Side-chain choices for a minibinder against ribosomal protein uS8c

Target, small ribosomal subunit protein uS8c from Pyropia yezoensis: MVVNDTIADMLTRIRNANLARHQIVQVPATKMTCNMATVLKEEGFVQNFEQMGEGIETHLMISLKYNGKNRQPVITALKRISKPGLRVYANHKELPRVLGGLGIALISTSRGVMTDRQARHDGLGGEILCYIW

Starting minibinder, 89 residues: SDEEPRRITEEAKRQSEELIREFEEYLDSGDTEQDEEAEEYFERRQDEILIDLLERMPEDHAAEAVRAMMEHNRRFRELIDRLRERKRQ

Here is the predicted structure of the unmutated complex.
Amino acid sequence: MVVNDTIADMLTRIRNANLARHQIVQVPATKMTCNMATVLKEEGFVQNFEQMGEGIETHLMISLKYNGKNRQPVITALKRISKPGLRVYANHKELPRVLGGLGIALISTSRGVMTDRQARHDGLGGEILCYIW
Amino acid sequence: SDEEPRRITEEAKRQSEELIREFEEYLDSGDTEQDEEAEEYFERRQDEILIDLLERMPEDHAAEAVRAMMEHNRRFRELIDRLRERKRQ
């Protein structure tokens, strides 16, 4: 059985894990979830991730970040934007910034998944997958 | 119900329209003395409108809200481009 929206599933799992203050969250590994996790790590929203398992059972173990004082999640919010049944595309001039560049939008482009900032720099548009801040 | 998400979206559009007019007036004034600060000010104001919209919007309405704001974001980016080009001259 295939999850209808693997991106929304990933975001929900991360959100729930942050609310519960878990150190690790497990999500199904797909090309998309791996690409998204890569950007999240590069942007400092997660500590690390590793792909585990084989074949259809392949999954990601994502190490979540918390701020030391009150152990608040580094990821404050995740909003799924483009979804099955209502895809949202933007050219590079339509992409808004998030929190003056402290947050990100994940964009699926012809050159892969990247942040709104990188897409603008490269002159690329694409599908707006989610906003994270 | 679609009424509350629609109100939130229309509020964001109004706020962005007002900001765009403010930005156009700034550019039309010809006063370049504060162009560096103006870029940061206008960028921050537009970012705040989008974030407020997304924070208030139910998950199942977020896509429609982002789509509804695209024209305003495009118009805003054009003004930023004009400001940046002016700064290079």

The target site consists mostly of strands and loops. It offers hydrophobic surface at Ile81, Leu86, Pro96, Leu99, Tyr131 and Trp133, alongside charged residues such as Lys79, Lys83, Glu94 and Arg97. The binder meets it with helix 2, helix 3 and the loop between them.

All structures here are computed, and every effect on binding is a prediction, not a measurement. Each variant is compared with the parent sequence, the best design up to that point. Mutations are always in the binder, and target residues are marked as such.

1. Problem. How does Leu50Lys/Ile51Asn, in helix 2, compare with the starting design? Solution. It scores far below the start, which remains the parent sequence. Leu50 originally rests against target Pro96 and Tyr131, and Ile51 against target Val98, Leu99 and Trp133. The variant cannot be placed reliably on the target, so its contacts are unknown. Taking both hydrophobic side chains away from this patch probably costs too much packing, though neither mutation can be blamed alone.

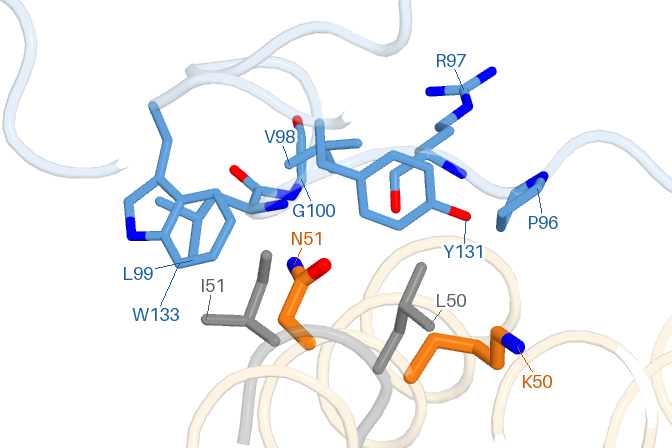
Leu50Lys/Ile51Asn near target Pro96, Leu99, Tyr131 and Trp133, with old side chains gray, new ones orange and target residues blue. Only one of the repeated predictions is pictured each time, with dashes for its possible hydrogen bonds; the text counts only contacts that most of the models share.

2. Problem. What follows from Ile51Arg/Asn73Met, in helices 2 and 3? Solution. The variant scores about level with the parent sequence and is set aside. Arg51 still touches target Leu99 but gives up target Val98 and Trp133, while Met73 lies against target Pro96 as asparagine does. Binder Glu59 gains contact with target Arg80. The mutations may each be neutral, or their effects may cancel.

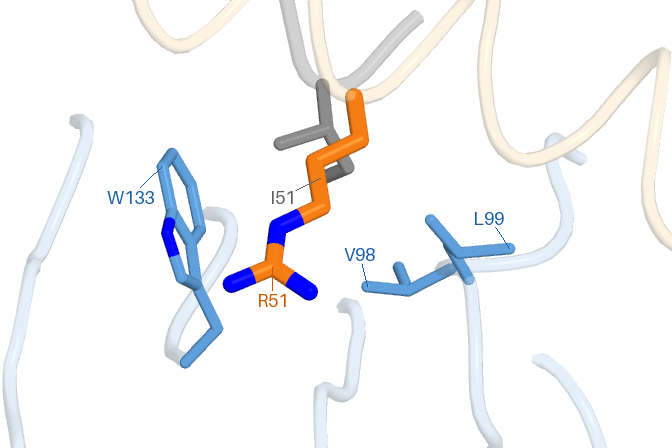
Ile51Arg beside target Val98, Leu99 and Trp133.

3. Problem. How does Asn73Phe, in helix 3, fare? Solution. It scores above the parent sequence and is carried forward. Asparagine touches only target Pro96, whereas phenylalanine also reaches target Glu94, as binder Met70 now does. An aromatic ring suits the nonpolar face of a proline, which plausibly outweighs losing the contact of binder Asp47 with target Arg97 and the salt bridge from binder Glu59 to target Arg15.

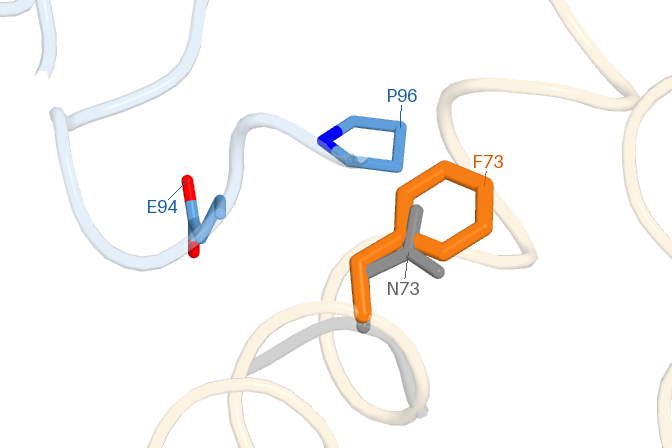
Asn73Phe beside target Glu94 and Pro96.

4. Problem. What happens with Met57Trp/Ala63Tyr, in the connecting loop and helix 3? Solution. This pair scores far below the parent sequence and is dropped. In the parent, the backbone of Met57 hydrogen-bonds to target Lys79, and Ala63 sits against target Leu86. No dependable arrangement of the complex emerges for the variant. Tyrosine may be too large for alanine's place, but tryptophan could contribute too.

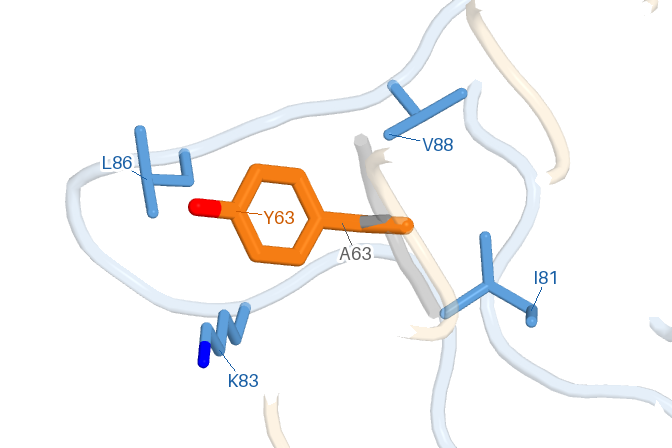
Ala63Tyr near target Ile81, Lys83, Leu86 and Val88.

5. Problem. Where does Met70Leu, in helix 3, leave the design? Solution. It scores far above the parent sequence and replaces it. Both side chains contact target Ala90 and Glu94, and the only addition is between binder Val66 and target Tyr131. That hardly explains so large a gain. Perhaps leucine, being branched and less flexible, fits the same space with less freedom to lose.

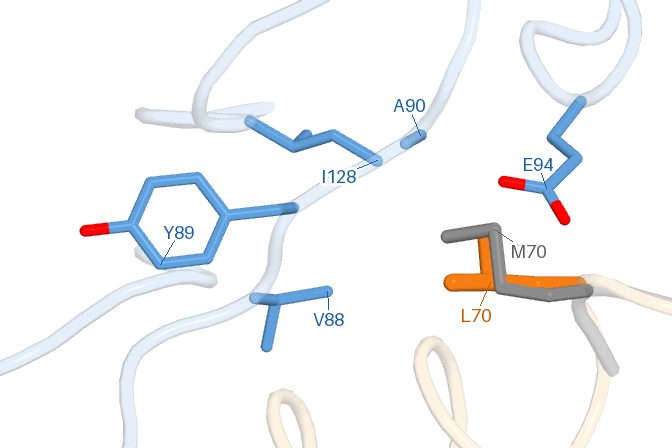
Met70Leu among target Val88, Tyr89, Ala90, Glu94 and Ile128.

6. Problem. What is the effect of Leu54Met/Arg84Trp, in helices 2 and 3? Solution. The result is a near tie, and the parent sequence stays. Met54 preserves leucine's backbone hydrogen bond to target Lys79 and its packing against target Tyr131 and Trp133. Trp84 removes a positive charge near target Arg97 but finds no lasting partner. Any relief from repulsion may be offset by lost packing between binder Glu55 and target Trp133, and between binder Arg74 and target Lys93.

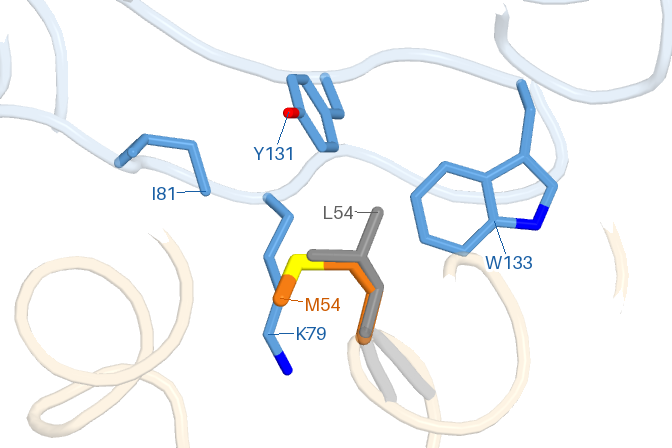
Leu54Met near target Lys79, Ile81, Tyr131 and Trp133.

7. Problem. How does the design respond to Arg67Gln in helix 3? Solution. It scores on a par with the parent sequence, so arginine stays. Arg67 lies across target Leu86 and Val88, while the shorter glutamine keeps only the latter. Binder Ala63 gains contact with target Lys83 as a few contacts elsewhere lapse. A positive charge appears unnecessary here.

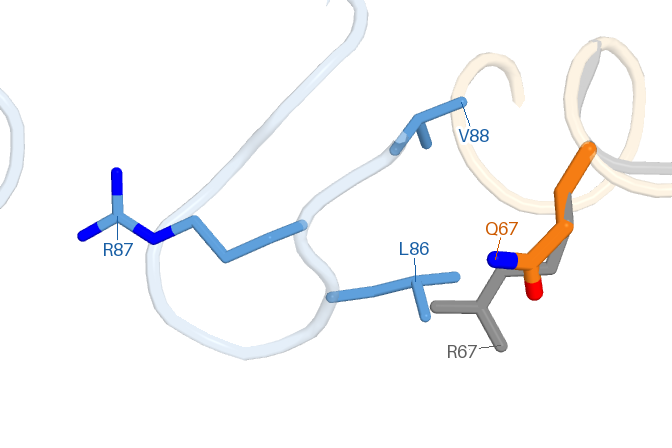
Arg67Gln beside target Leu86, Arg87 and Val88.

8. Problem. What does Glu55Ser do in helix 2? Solution. The variant scores much like the parent sequence and is not kept. Glutamate leans on target Trp133, whereas serine only grazes that ring and target Lys79. Binder Asp47 gains a salt bridge to target Arg97. The packing of Glu55 seems to be minor or easily compensated.

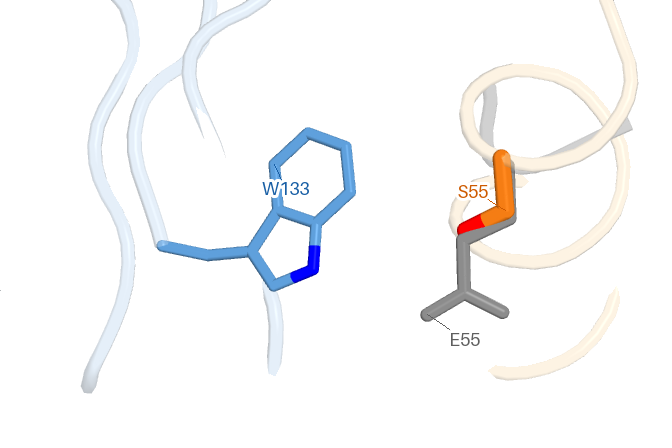
Glu55Ser beside target Trp133.

9. Problem. How does Glu10Arg/Asp81Glu, in helices 1 and 3, compare? Solution. It scores roughly even with the parent sequence, which is retained. Position 10 has no persistent contact with the target in either form. Asp81 forms a salt bridge with target Lys93 that the longer glutamate loses, suggesting that this charge pair contributes little.

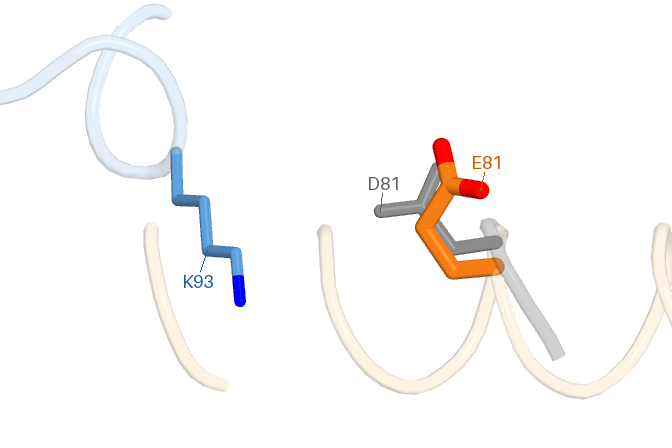
Asp81Glu near target Lys93.

10. Problem. What comes of Leu54Tyr/Arg67Val, in helices 2 and 3? Solution. The pair scores below the parent sequence and is discarded. Tyr54 keeps leucine's contacts and adds a hydrogen bond to target Tyr131, while Val67 holds target Val88 but loses target Leu86. Binder Asp47 trades its hydrogen bonds to the backbone of target Leu99 and Gly100 for a salt bridge with target Arg97. The larger ring may displace helix 2, or valine, a poor helix former, may unsettle helix 3.

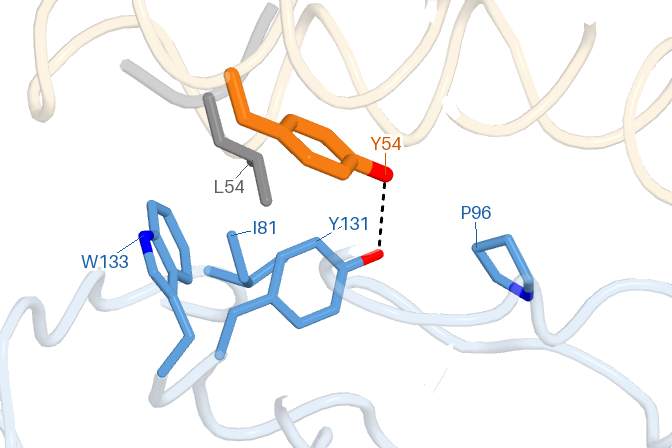
Leu54Tyr near target Ile81, Pro96, Tyr131 and Trp133.

11. Problem. Where does Ile51Phe/Arg74His, in helices 2 and 3, place? Solution. It scores about the same as the parent sequence, and neither mutation is adopted. Phe51 meets target Leu99 and Trp133 just as isoleucine does, and His74 takes over arginine's contacts with target Lys93 and Glu94. Both rings apparently do the existing job without adding to it.

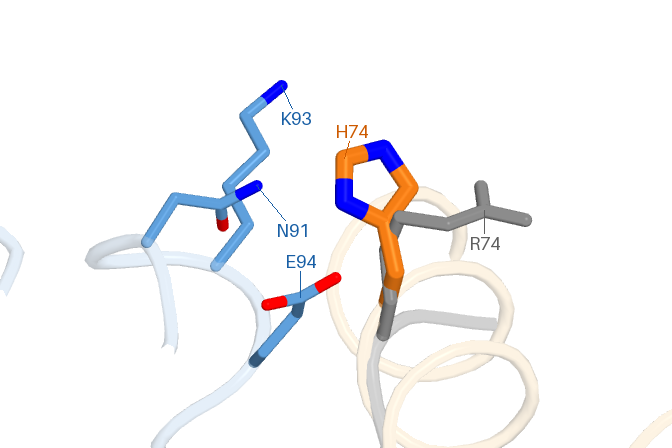
Arg74His near target Asn91, Lys93 and Glu94.

12. Problem. What happens with Asp28Asn/Arg77Asn, in helices 1 and 3? Solution. The variant scores above the parent sequence, and both mutations carry forward. Arg77 touches target Lys93 but sits near the like charge of target Arg120. Neutral Asn77 instead hydrogen-bonds to target Arg97 and to the backbone of target Lys93 and Leu95. Target Arg97 also gains contact with binder Ile80 and switches its salt bridge from binder Glu43 to Asp81. Position 28 has no stable target contact, so Asn77 is the likelier cause, although it is not tested alone.

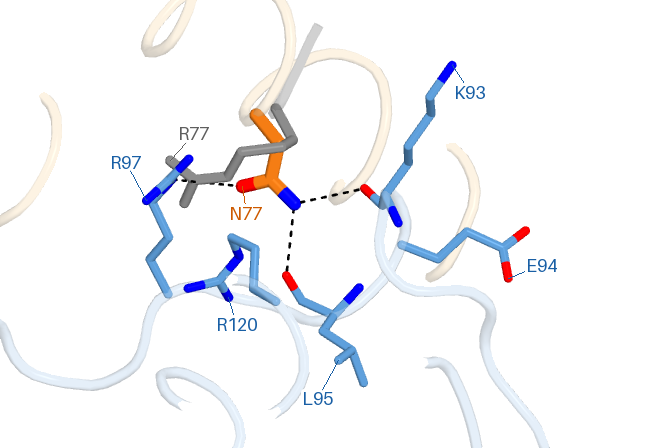
Arg77Asn among target Lys93, Leu95, Arg97 and Arg120.

13. Problem. How does Leu70Tyr/Ile80Thr, within helix 3, fare? Solution. It scores far below the parent sequence and is rejected. Tyr70 retains target Ala90 and Glu94 and adds both packing and a hydrogen bond with target Tyr89, while Thr80 still touches target Arg97. However, the backbone of binder Asp60 loses its hydrogen bond to target Lys83. Tyrosine may wedge the helix out of position, though threonine's smaller nonpolar surface could also matter.

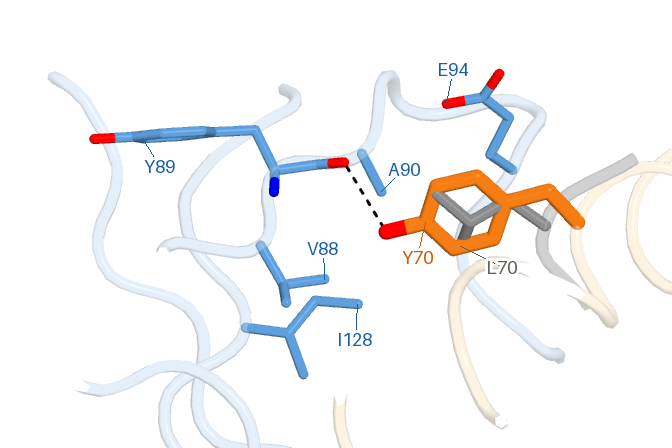
Leu70Tyr among target Val88, Tyr89, Ala90, Glu94 and Ile128.

14. Problem. What is the effect of Ala63Leu/Phe73Leu, also in helix 3? Solution. Scoring far below the parent sequence, this variant is dropped. Leu63 reaches beyond target Leu86 to target Ile81, Arg87 and Val88, while Leu73 only brushes target Pro96, where phenylalanine packs. Binder Asp60 loses its bond to target Lys83, and binder Leu70 leaves target Ala90. Crowding at 63 and underfilling at 73 are both plausible.

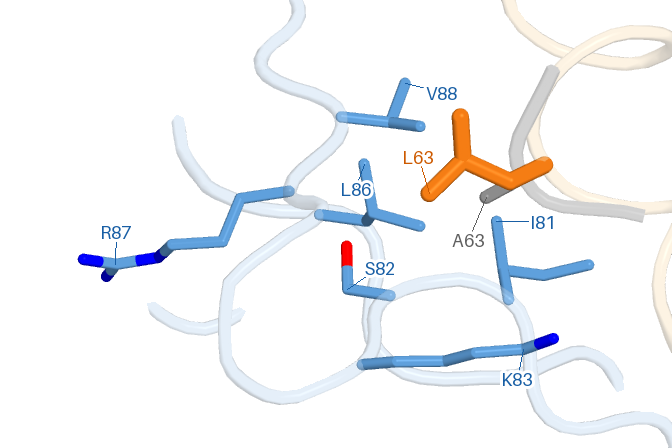
Ala63Leu near target Ile81, Lys83, Leu86, Arg87 and Val88.

15. Problem. What does Met57Glu do in the connecting loop? Solution. It scores essentially level with the parent sequence, so methionine remains. Either residue hydrogen-bonds to target Lys79 through its own backbone, which probably explains why such different side chains serve equally well.

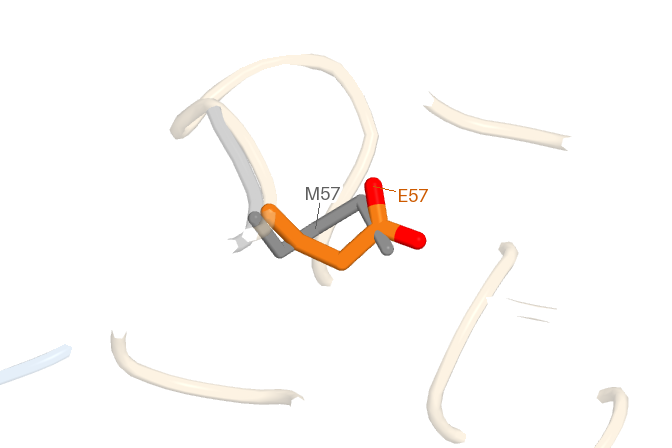
Met57Glu, with no target residue near enough to be drawn.

16. Problem. How does Asp47Ala/Ile51Lys, in helix 2, compare? Solution. It scores above the parent sequence and takes its place. Ala47 gives up aspartate's hydrogen bonds to the backbone of target Leu99 and Gly100 and only skims that loop. Lys51 loses target Leu99 but stays against target Trp133, whose ring can suit a long, positively charged side chain. Elsewhere, target Arg97 regains its salt bridge with binder Glu43 and meets binder Phe76, and binder Phe73 reaches target Glu94 again. The gain may come from this resettling, and neither mutation can be credited alone.

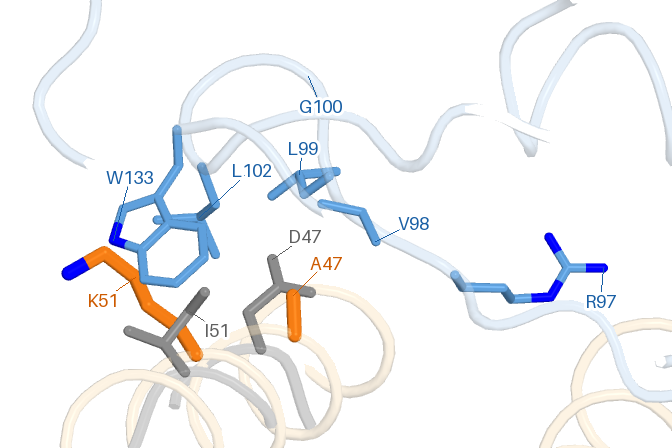
Asp47Ala/Ile51Lys near target Arg97, Leu99, Gly100 and Trp133.

17. Problem. What follows from Ala63Ile in helix 3? Solution. The variant scores far below the parent sequence, and alanine stays. Isoleucine adds target Ile81, Arg87 and Val88 to alanine's contact with target Leu86. Yet binder Asp60 loses its backbone bond to target Lys83, and binder Glu64 parts from target Leu86. This single mutation ties the penalty to position 63, where bulk probably pushes neighboring residues off the target, consistent with the tyrosine and leucine variants.

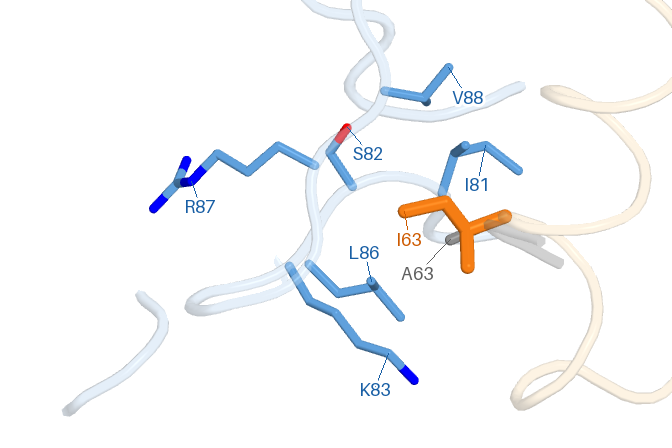
Ala63Ile near target Ile81, Lys83, Leu86, Arg87 and Val88.

18. Problem. How does the design respond to Glu64Tyr in helix 3? Solution. It scores about even with the parent sequence and is not adopted. Glutamate rests against target Leu86, whereas tyrosine makes only glancing contact. The ring apparently finds little surface to use, and the original contact seems dispensable.

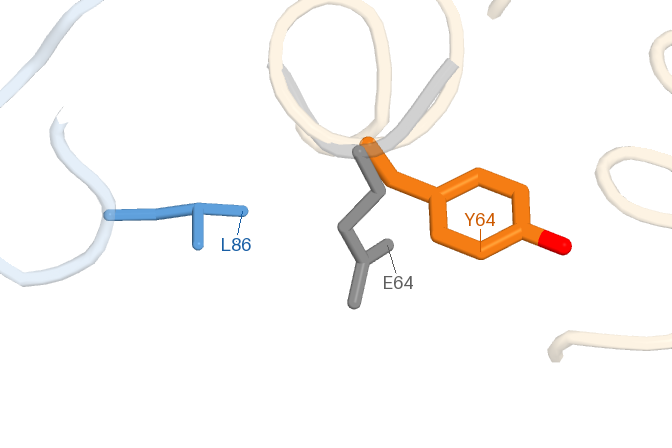
Glu64Tyr beside target Leu86.

The best design overall is variant 16, which carries Asp28Asn/Asp47Ala/Ile51Lys/Met70Leu/Asn73Phe/Arg77Asn. It scores far above the start, and its interface is predicted with confidence.

Final sequence: SDEEPRRITEEAKRQSEELIREFEEYLNSGDTEQDEEAEEYFERRQAEILKDLLERMPEDHAAEAVRAMLEHFRRFNELIDRLRERKRQ

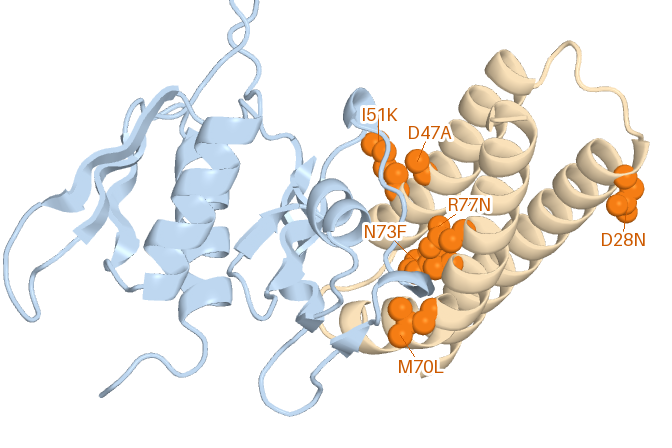
The whole final complex, with the target pale blue, the binder pale orange and side chains that differ from the start as orange spheres.

Against this target, the predictions favor a closely fitted helix 3. The clearest preferences are leucine at binder position 70, beside target Glu94, phenylalanine at 73, over target Pro96, and a small alanine at 63, against target Leu86. Paired mutations also support a neutral hydrogen-bonding asparagine at 77, facing the backbone of target Lys93 and Leu95, and alanine at 47 together with lysine at 51.

In helix 2, the favored design keeps hydrophobic Leu50 and Leu54 against target Tyr131, with Leu54 and Lys51 against target Trp133. Its connecting loop holds target Lys79 and Lys83 through backbone hydrogen bonds, and binder Glu43, Phe76, Ile80 and Asp81 surround target Arg97 with acidic and nonpolar groups. Binder positions 55, 57, 64 and 67 each tolerate the single mutation tried there.

The predictions disfavor bulk at 63 and, with less certainty about which mutation is responsible, polar residues at both 50 and 51 and the pairs that put tyrosine at 54 or 70. Extra contacts alone do not improve predicted binding: the variants that add them while losing the bond from binder Asp60 to target Lys83 all score far below their parent sequence.